Fitting a nanobody to a phage glutaredoxin

The target is a glutaredoxin from Straboviridae, and the site in question mixes aromatic and aliphatic side chains with aspartates and arginines. A binder must cover the nonpolar surface without stripping water from charged groups and leaving them unpartnered. Our binder is a nanobody (VHH). The structures are computed, and every change in binding described here is a prediction rather than a measurement.

Target sequence: MITIYGIPEEVGRCYSCKEAVRLCNEYGIEYKFIPVLYNTEDGFDYHRDTIISLAKLLNKQNLSIMYPQIFIDDKPVGGLSGLKSYIGDIYE

Starting nanobody: EVQLVESGGGLVQPGRSLTLSCAASGFTVEDYIMGWYRQAPGKQRELVAAIVYAIILYADSVKGRFTISRDNAKNSIYLQMNSLRPEDTALYYCAAAEHGKKDHYWGQGTQVTVSS

A model of the two together, with the target as the first chain:
């Protein structure tokens, strides 16, 4: 079970977020996407509780987190490069 | 009292660069959703770039050419505008919004004109 915390396409461009989802779909890997932003009438806002929870999972003392953040079976692997390493180890 | 003061606008030739600055007072820029908006004559105001925490968003029309940054020590945000085009001509506004609030605080704007 892969969990991806990221910026949804309707709010903004995040290439690594989009590529992470594409890779999961390509390899038939079950995943969950947890958005950290949402659109508002005049811009966007962030999901505060989601980001706070993510910061705790990463043992960070602030909310300055780079996206995406990817978990495999509840273990953080970092961003897109971590996912690619996992996929390489499993499917090579 | 919340204040946002933009600077750095001007008249420049296409292909050149400008840096816009926004000095904030009355709040901490790190705690707010900060952004640059622009409005060209006869058009609606549009978001150009925004920053909150480590999240940065750009409008498609400026991606790769513009860079937003934040300096928490100076309580300021910046917009580095490279490879300027005539369609970038607009009044540029600094804006701030608190999480969960509808209202924005706006600066008075700084004019950017890109013309031969």
């Amino acid at each position: 079970m892969i969990t991806i915390y990221g910026i949804p396409e309707e709010v903004g461009r995040c290439y690594s977020c989009k590529e992470a989802v594409r890779l999961c779909n390509e390899y038939g890997i079950e995943y969950k996407f947890i958005p950290v932003l949402y659109n508002t009438e005049d811009g966007f806002d962030y999901h505060r509780d989601t980001i706070i929870s993510l910061a705790k999972l990463l043992n960070k003392q602030n909310l300055s987190i780079m996206y995406p953040q990817i978990f495999i079976d509840d273990k953080p692997v970092g961003g897109l490069s971590g996912l690619k390493s996992y996929i390489g180890d499993i499917y090579e | 009292e919340v204040q946002l003061v933009e600077s750095g606008g001007g008249l420049v030739q296409p292909g050149r660069s400008l840096t816009l600055s926004c000095a904030a007072s009355g709040f901490t820029v790190e705690d707010y959703i900060m952004g640059w908006y622009r409005q060209a004559p006869g058009k609606q105001r549009e978001l150009v770039a925004a920053i909150v925490y480590a999240i940065i968003l750009y409008a498609d029309s400026v991606k790769g050419r513009f860079t937003i940054s934040r300096d928490n020590a100076k309580n300021s945000i910046y917009l580095q505008m490279n490879s300027l085009r005539p369609e970038d001509t607009a009044l540029y506004y600094c804006a701030a919004a608190e999480h969960g609030k509808k209202d924005h605080y706006w600066g008075q704007g700084t004019q950017v004109t890109v013309s031969s």

Numbering runs sequentially along each chain and follows no antibody scheme. Each design is made from, and compared with, the best one so far, which we call the template.

The first design carries Y53R, in CDR2. The binder's Tyr53 hydrogen-bonds to target Tyr46 and lies against both that residue and target Leu63. With Y53R, the predicted hold on the target loosens greatly. No reliable bound arrangement emerges, so there are no new contacts to read. A likely reason is that the charged end of arginine is costly to bury beside an aromatic ring and a leucine.

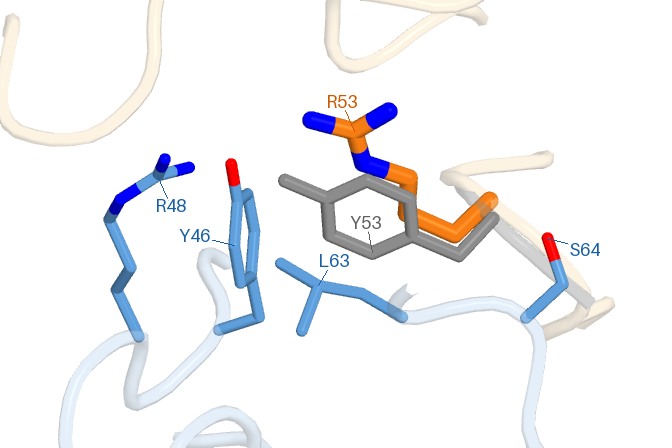
Y53R beside target Tyr46, Arg48, Leu63 and Ser64, with the old side chain gray, the new one orange and target residues blue. Throughout, dashed lines are the polar contacts of just the one model drawn; the discussion ignores those that don't recur across predictions.

Next is I55T, also in CDR2, where Ile55 touches target Leu37 and Tyr67. Predicted binding moves sharply downward, and the binder's placement becomes uncertain. Threonine keeps the branched shape of isoleucine but is smaller and polar, so it probably covers this nonpolar patch less well.

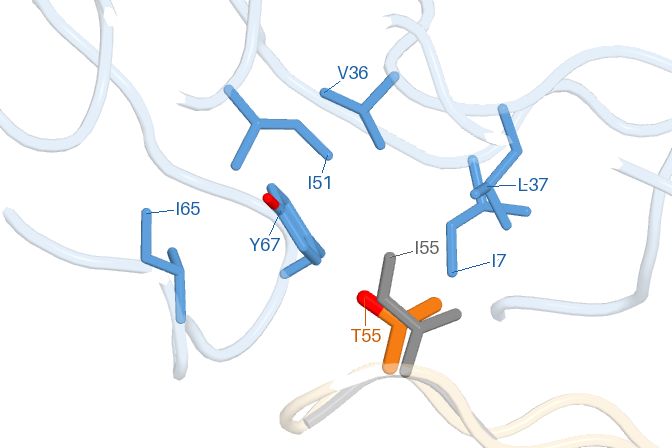
I55T among target Ile7, Leu37, Ile51 and Tyr67.

L57H replaces a CDR2 leucine that sits against target Ile7, Leu37 and Phe44. In this variant, modelled recognition is far poorer than in the template, and no contacts can be trusted. All three partners are hydrophobic, which suggests that the nitrogens of histidine would go unsatisfied among them.

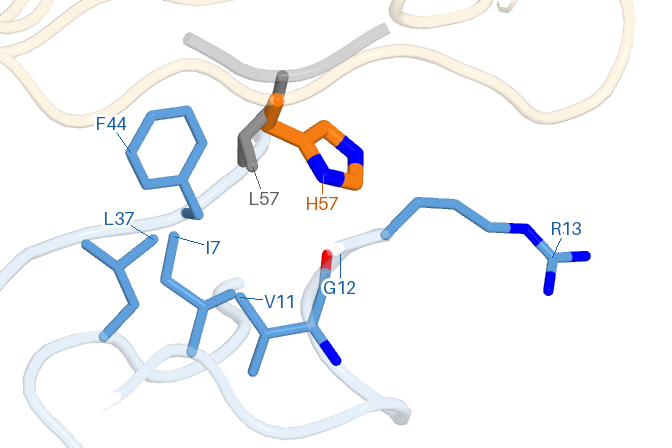
L57H with target Ile7, Val11, Arg13, Leu37 and Phe44.

A54Q and H99V come together. Ala54, in CDR2, touches target Ser64. His99, in CDR3, hydrogen-bonds to target Asp45 and the backbone of target Tyr46, and rests against both and against target Arg48. Following these edits, the complex is predicted to be much less stable, with no dependable geometry. A valine side chain cannot make those hydrogen bonds, and glutamine needs more room than alanine, so either edit could be responsible.

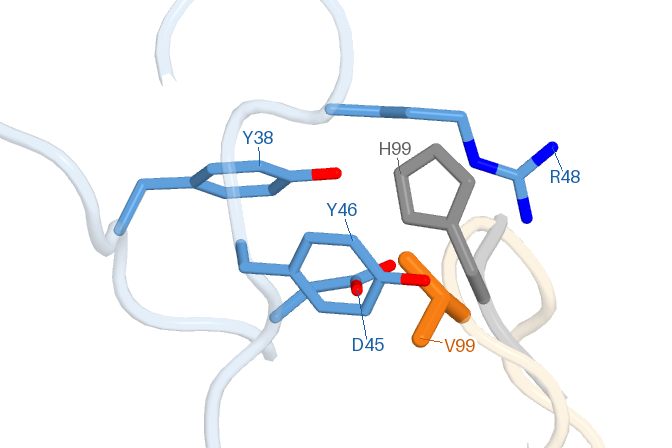
H99V overlaid on the template's pose, near target Tyr38, Asp45, Tyr46 and Arg48.

L57Y returns to the leucine that meets target Ile7, Leu37 and Phe44. With tyrosine there, the computed grip slackens greatly, and the binder cannot be placed with confidence. Histidine and tyrosine both bring a flat ring and a polar group, so this cluster seems to prefer a compact aliphatic side chain.

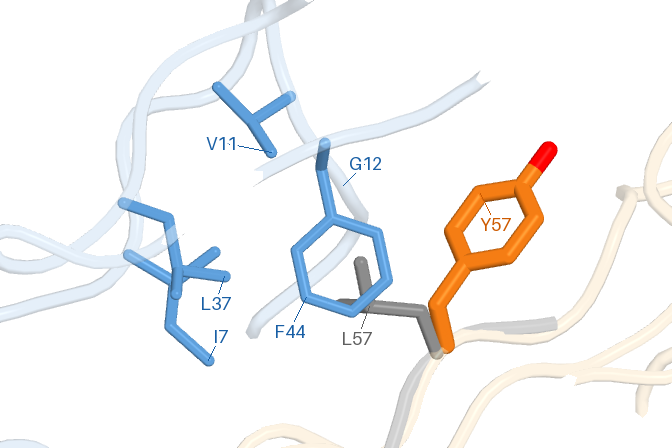
L57Y overlaid on the template's pose, near target Ile7, Val11, Leu37 and Phe44.

A50V and A54F enlarge two CDR2 alanines, which touch target Phe44 and Ser64 respectively. The direction of predicted binding is steeply downward, and the bound structure is unresolved. An alanine already in contact may leave little room for more atoms, although this pair does not tell us where any crowding occurs.

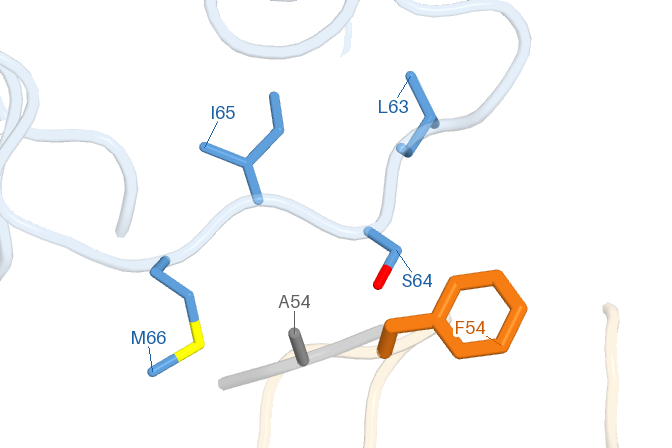
A54F beside target Leu63, Ser64, Ile65 and Met66.

Another design pairs A54I with H104K. Ala54 meets target Ser64, while His104, in CDR3, lies against target Asp42. Recognition is expected to be far poorer than with the template, and no settled interface appears. Lysine near an aspartate looks attractive on paper, but any benefit may be outweighed by bulk at position 54 or by loss of the histidine contact.

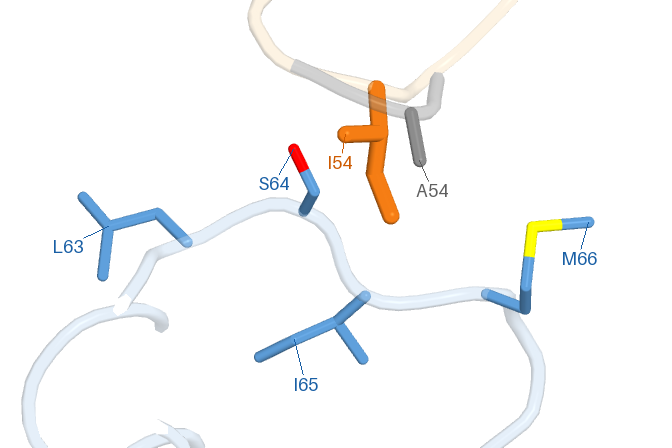
A54I overlaid on the template's pose, alongside target Leu63, Ser64, Ile65 and Met66.

I55V removes one carbon from the isoleucine that touches target Leu37 and Tyr67. Following this edit, the modelled complex is much less stable, and its arrangement is uncertain. Valine is nonpolar, so polarity alone is unlikely to explain the earlier threonine result. Both replacements are shorter than isoleucine, which suggests that reach matters here.

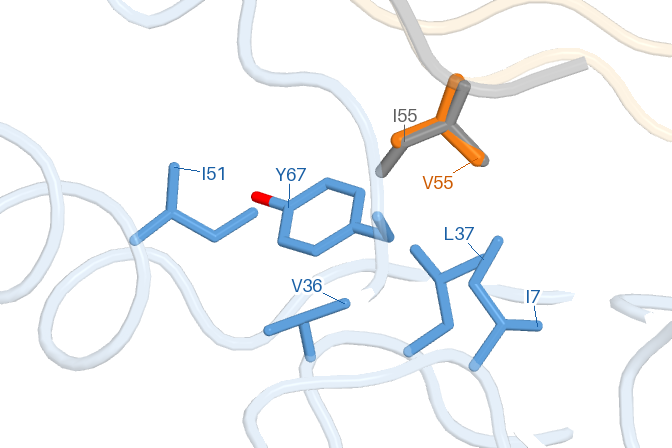
I55V among target Ile7, Val36, Leu37, Ile51 and Tyr67.

A54H changes only the alanine next to target Ser64. With it, the predicted hold weakens greatly, leaving no trustworthy contacts. An edit at position 54 is therefore enough by itself to do harm. All four designs with a larger residue here fare badly, consistent with a tight space against the target's loop.

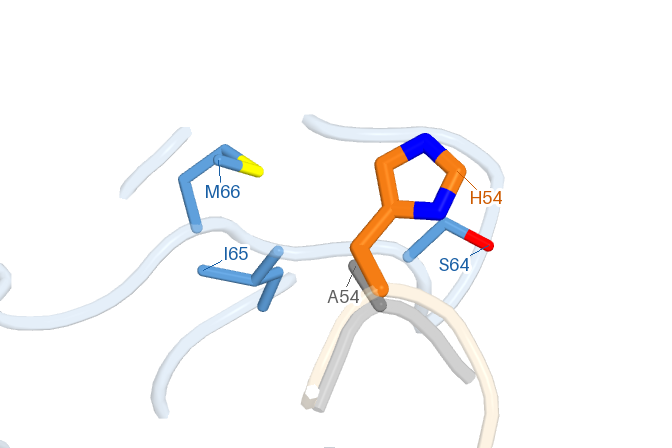
A54H beside target Ser64, Ile65 and Met66.

Y53L is made on a template that is still the starting nanobody, whose Tyr53 touches target Tyr46 and Leu63 and hydrogen-bonds to the former. Predicted binding moves upward, and this design becomes the template. Leu53 keeps both packing partners while giving up the hydrogen bond. Taken with the arginine result, this suggests that nonpolar contact is what the position needs. A hydrogen bond at an interface can be worth little, because its partners must first give up bonds to water.

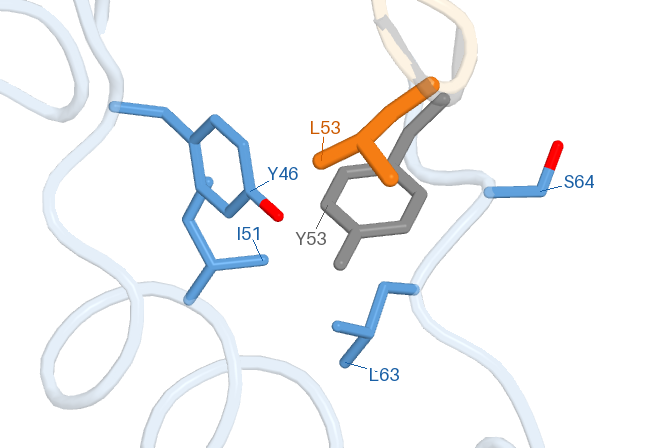
Y53L with target Tyr46, Ile51, Leu63 and Ser64.

I33F and H104Y put large aromatic side chains in two loops. Ile33, in CDR1, lies across target Phe44, Asp45 and Tyr46, and His104 touches target Asp42. In this variant, computed recognition falls far below that of the template, and no clear binding mode is found. Either ring may be too large for its place, but their effects cannot be separated.

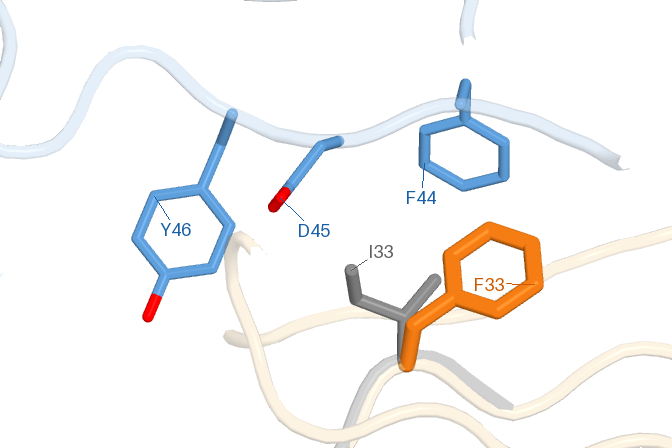
I33F overlaid on the template's pose, next to target Phe44, Asp45 and Tyr46.

I33R and A54N alter the isoleucine over that same target strand and the alanine beside target Ser64. Following these edits, predicted stability drops steeply, and the binder has no well-defined position. Arginine may suit the aromatic neighbours poorly, though enlarging Ala54 could account for the loss without it.

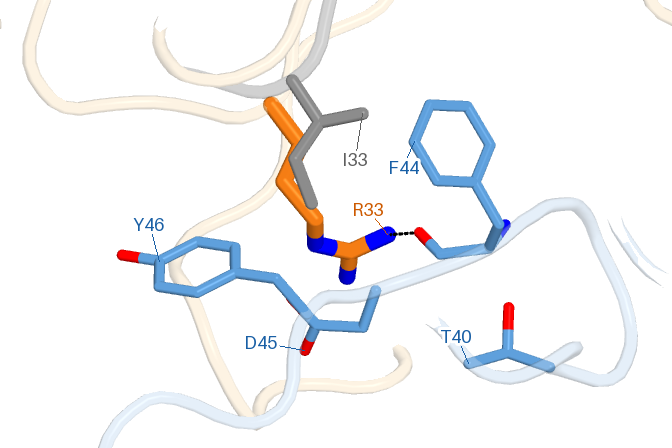
I33R near target Thr40, Phe44, Asp45 and Tyr46.

I33K and G100K introduce two lysines. Ile33 covers the target strand from Phe44 to Tyr46, and Gly100, in CDR3, hydrogen-bonds through its backbone to target Asp45. With this pair, the modelled hold loosens greatly. Here the contacts can be read: Lys33 forms a salt bridge with target Asp45 and a hydrogen bond to the backbone of target Phe44, while Lys100 keeps the backbone bond. However, position 33 no longer packs against the two aromatic residues, and binder His99 loses its bond to the backbone of target Tyr46. The new polar contacts apparently fail to repay these losses.

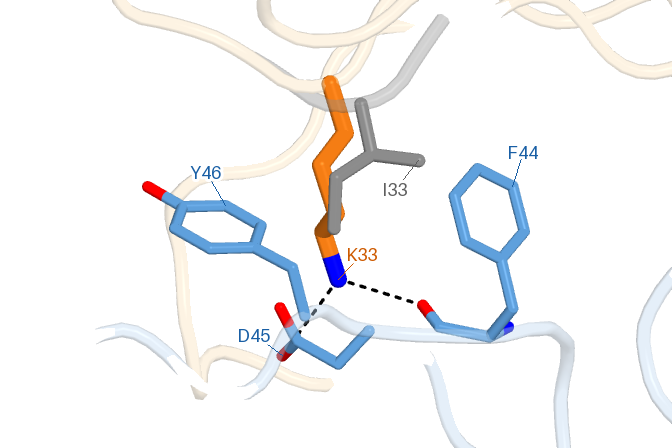
I33K with target Phe44, Asp45 and Tyr46.

G100Y edits only the glycine whose backbone bonds to target Asp45. Expected binding heads sharply downward, and the model gives no dependable interface. Glycine permits backbone angles and close approaches that other residues resist, so tyrosine may distort the loop or simply not fit.

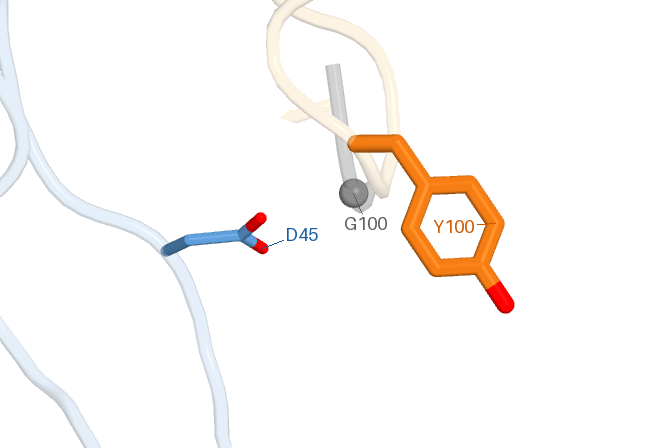
G100Y overlaid on the template's pose, beside target Asp45.

A97K and D103E change two CDR3 residues that have no steady contact with the target. In this variant, predicted recognition is improved over the template, and both edits are carried forward. Lys97 forms a salt bridge with target Asp45, while Glu103 still makes no lasting contact. The bridge is a plausible explanation, although neither edit is tested alone. Unlike Lys33, this lysine reaches the aspartate without replacing a residue that supplies packing.

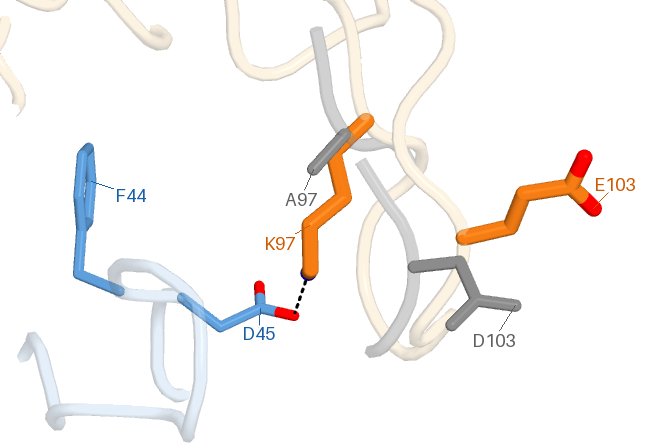
A97K and D103E, with target Phe44 and Asp45.

T28A and L53F edit CDR1 and CDR2. Thr28 has no persistent target contact, and Leu53 touches target Tyr46 and Leu63. Following these edits, the complex is predicted to be more stable, and the design becomes the template. Phe53 keeps both partners and also reaches target Ile51, while Ala28 gains no steady contact. Phenylalanine plausibly offers broader nonpolar coverage than leucine without the hydroxyl of tyrosine, but a contribution from T28A cannot be excluded.

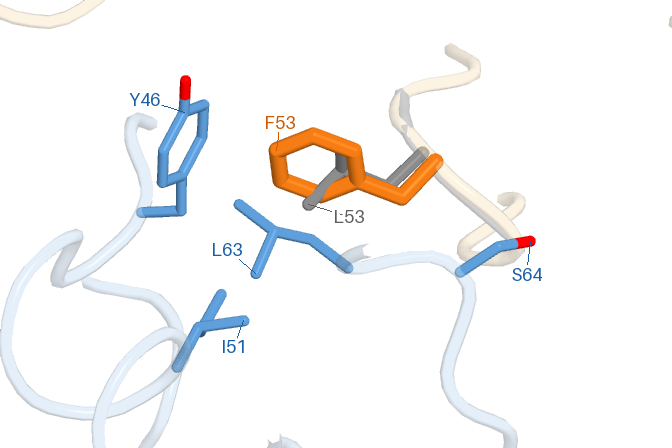
L53F with target Tyr46, Ile51, Leu63 and Ser64.

This last template is the best design overall. It carries T28A, Y53F (by way of leucine), A97K and D103E. It is predicted to bind far better than the starting nanobody, and its interface is modelled with confidence.

Final nanobody: EVQLVESGGGLVQPGRSLTLSCAASGFAVEDYIMGWYRQAPGKQRELVAAIVFAIILYADSVKGRFTISRDNAKNSIYLQMNSLRPEDTALYYCAAKEHGKKEHYWGQGTQVTVSS

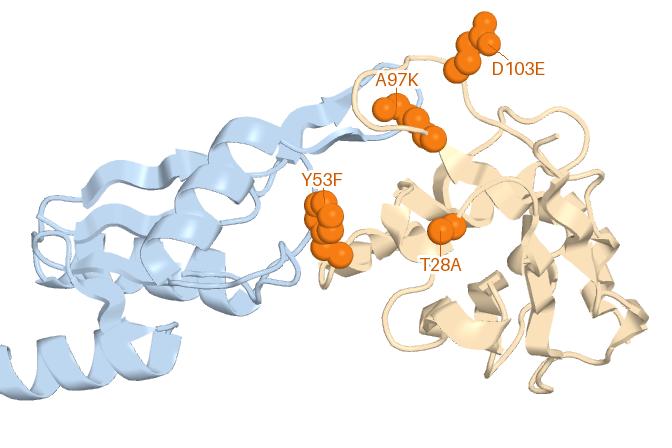
The whole final complex, with the target pale blue, the binder pale orange and side chains that differ from the start as orange spheres.

The predictions favor a closely fitted nonpolar core. Binder Ile33, Leu47, Ala50, Val52 and Leu57 gather around target Phe44, and binder Ile55 covers target Leu37 and Tyr67. Position 53 does best with a hydrophobic side chain, with phenylalanine spanning target Tyr46, Ile51 and Leu63 in the best design. Among the residues tried, position 54 favors small alanine, position 55 the full length of isoleucine, and position 57 leucine.

Around this core, the favored design gives the target's charged residues partners. Binder Lys97, His99 and the backbone of Gly100 converge on target Asp45, binder Asp60 pairs with target Arg13, and binder Tyr37 and His104 meet target Asp42. The predictions argue against arginine at 53, shorter side chains at 55, polar rings at 57 and bulk at 54 or 100, and, less directly, against replacing Ile33. They favor adding a complementary charge from an unused position while leaving the existing packing intact.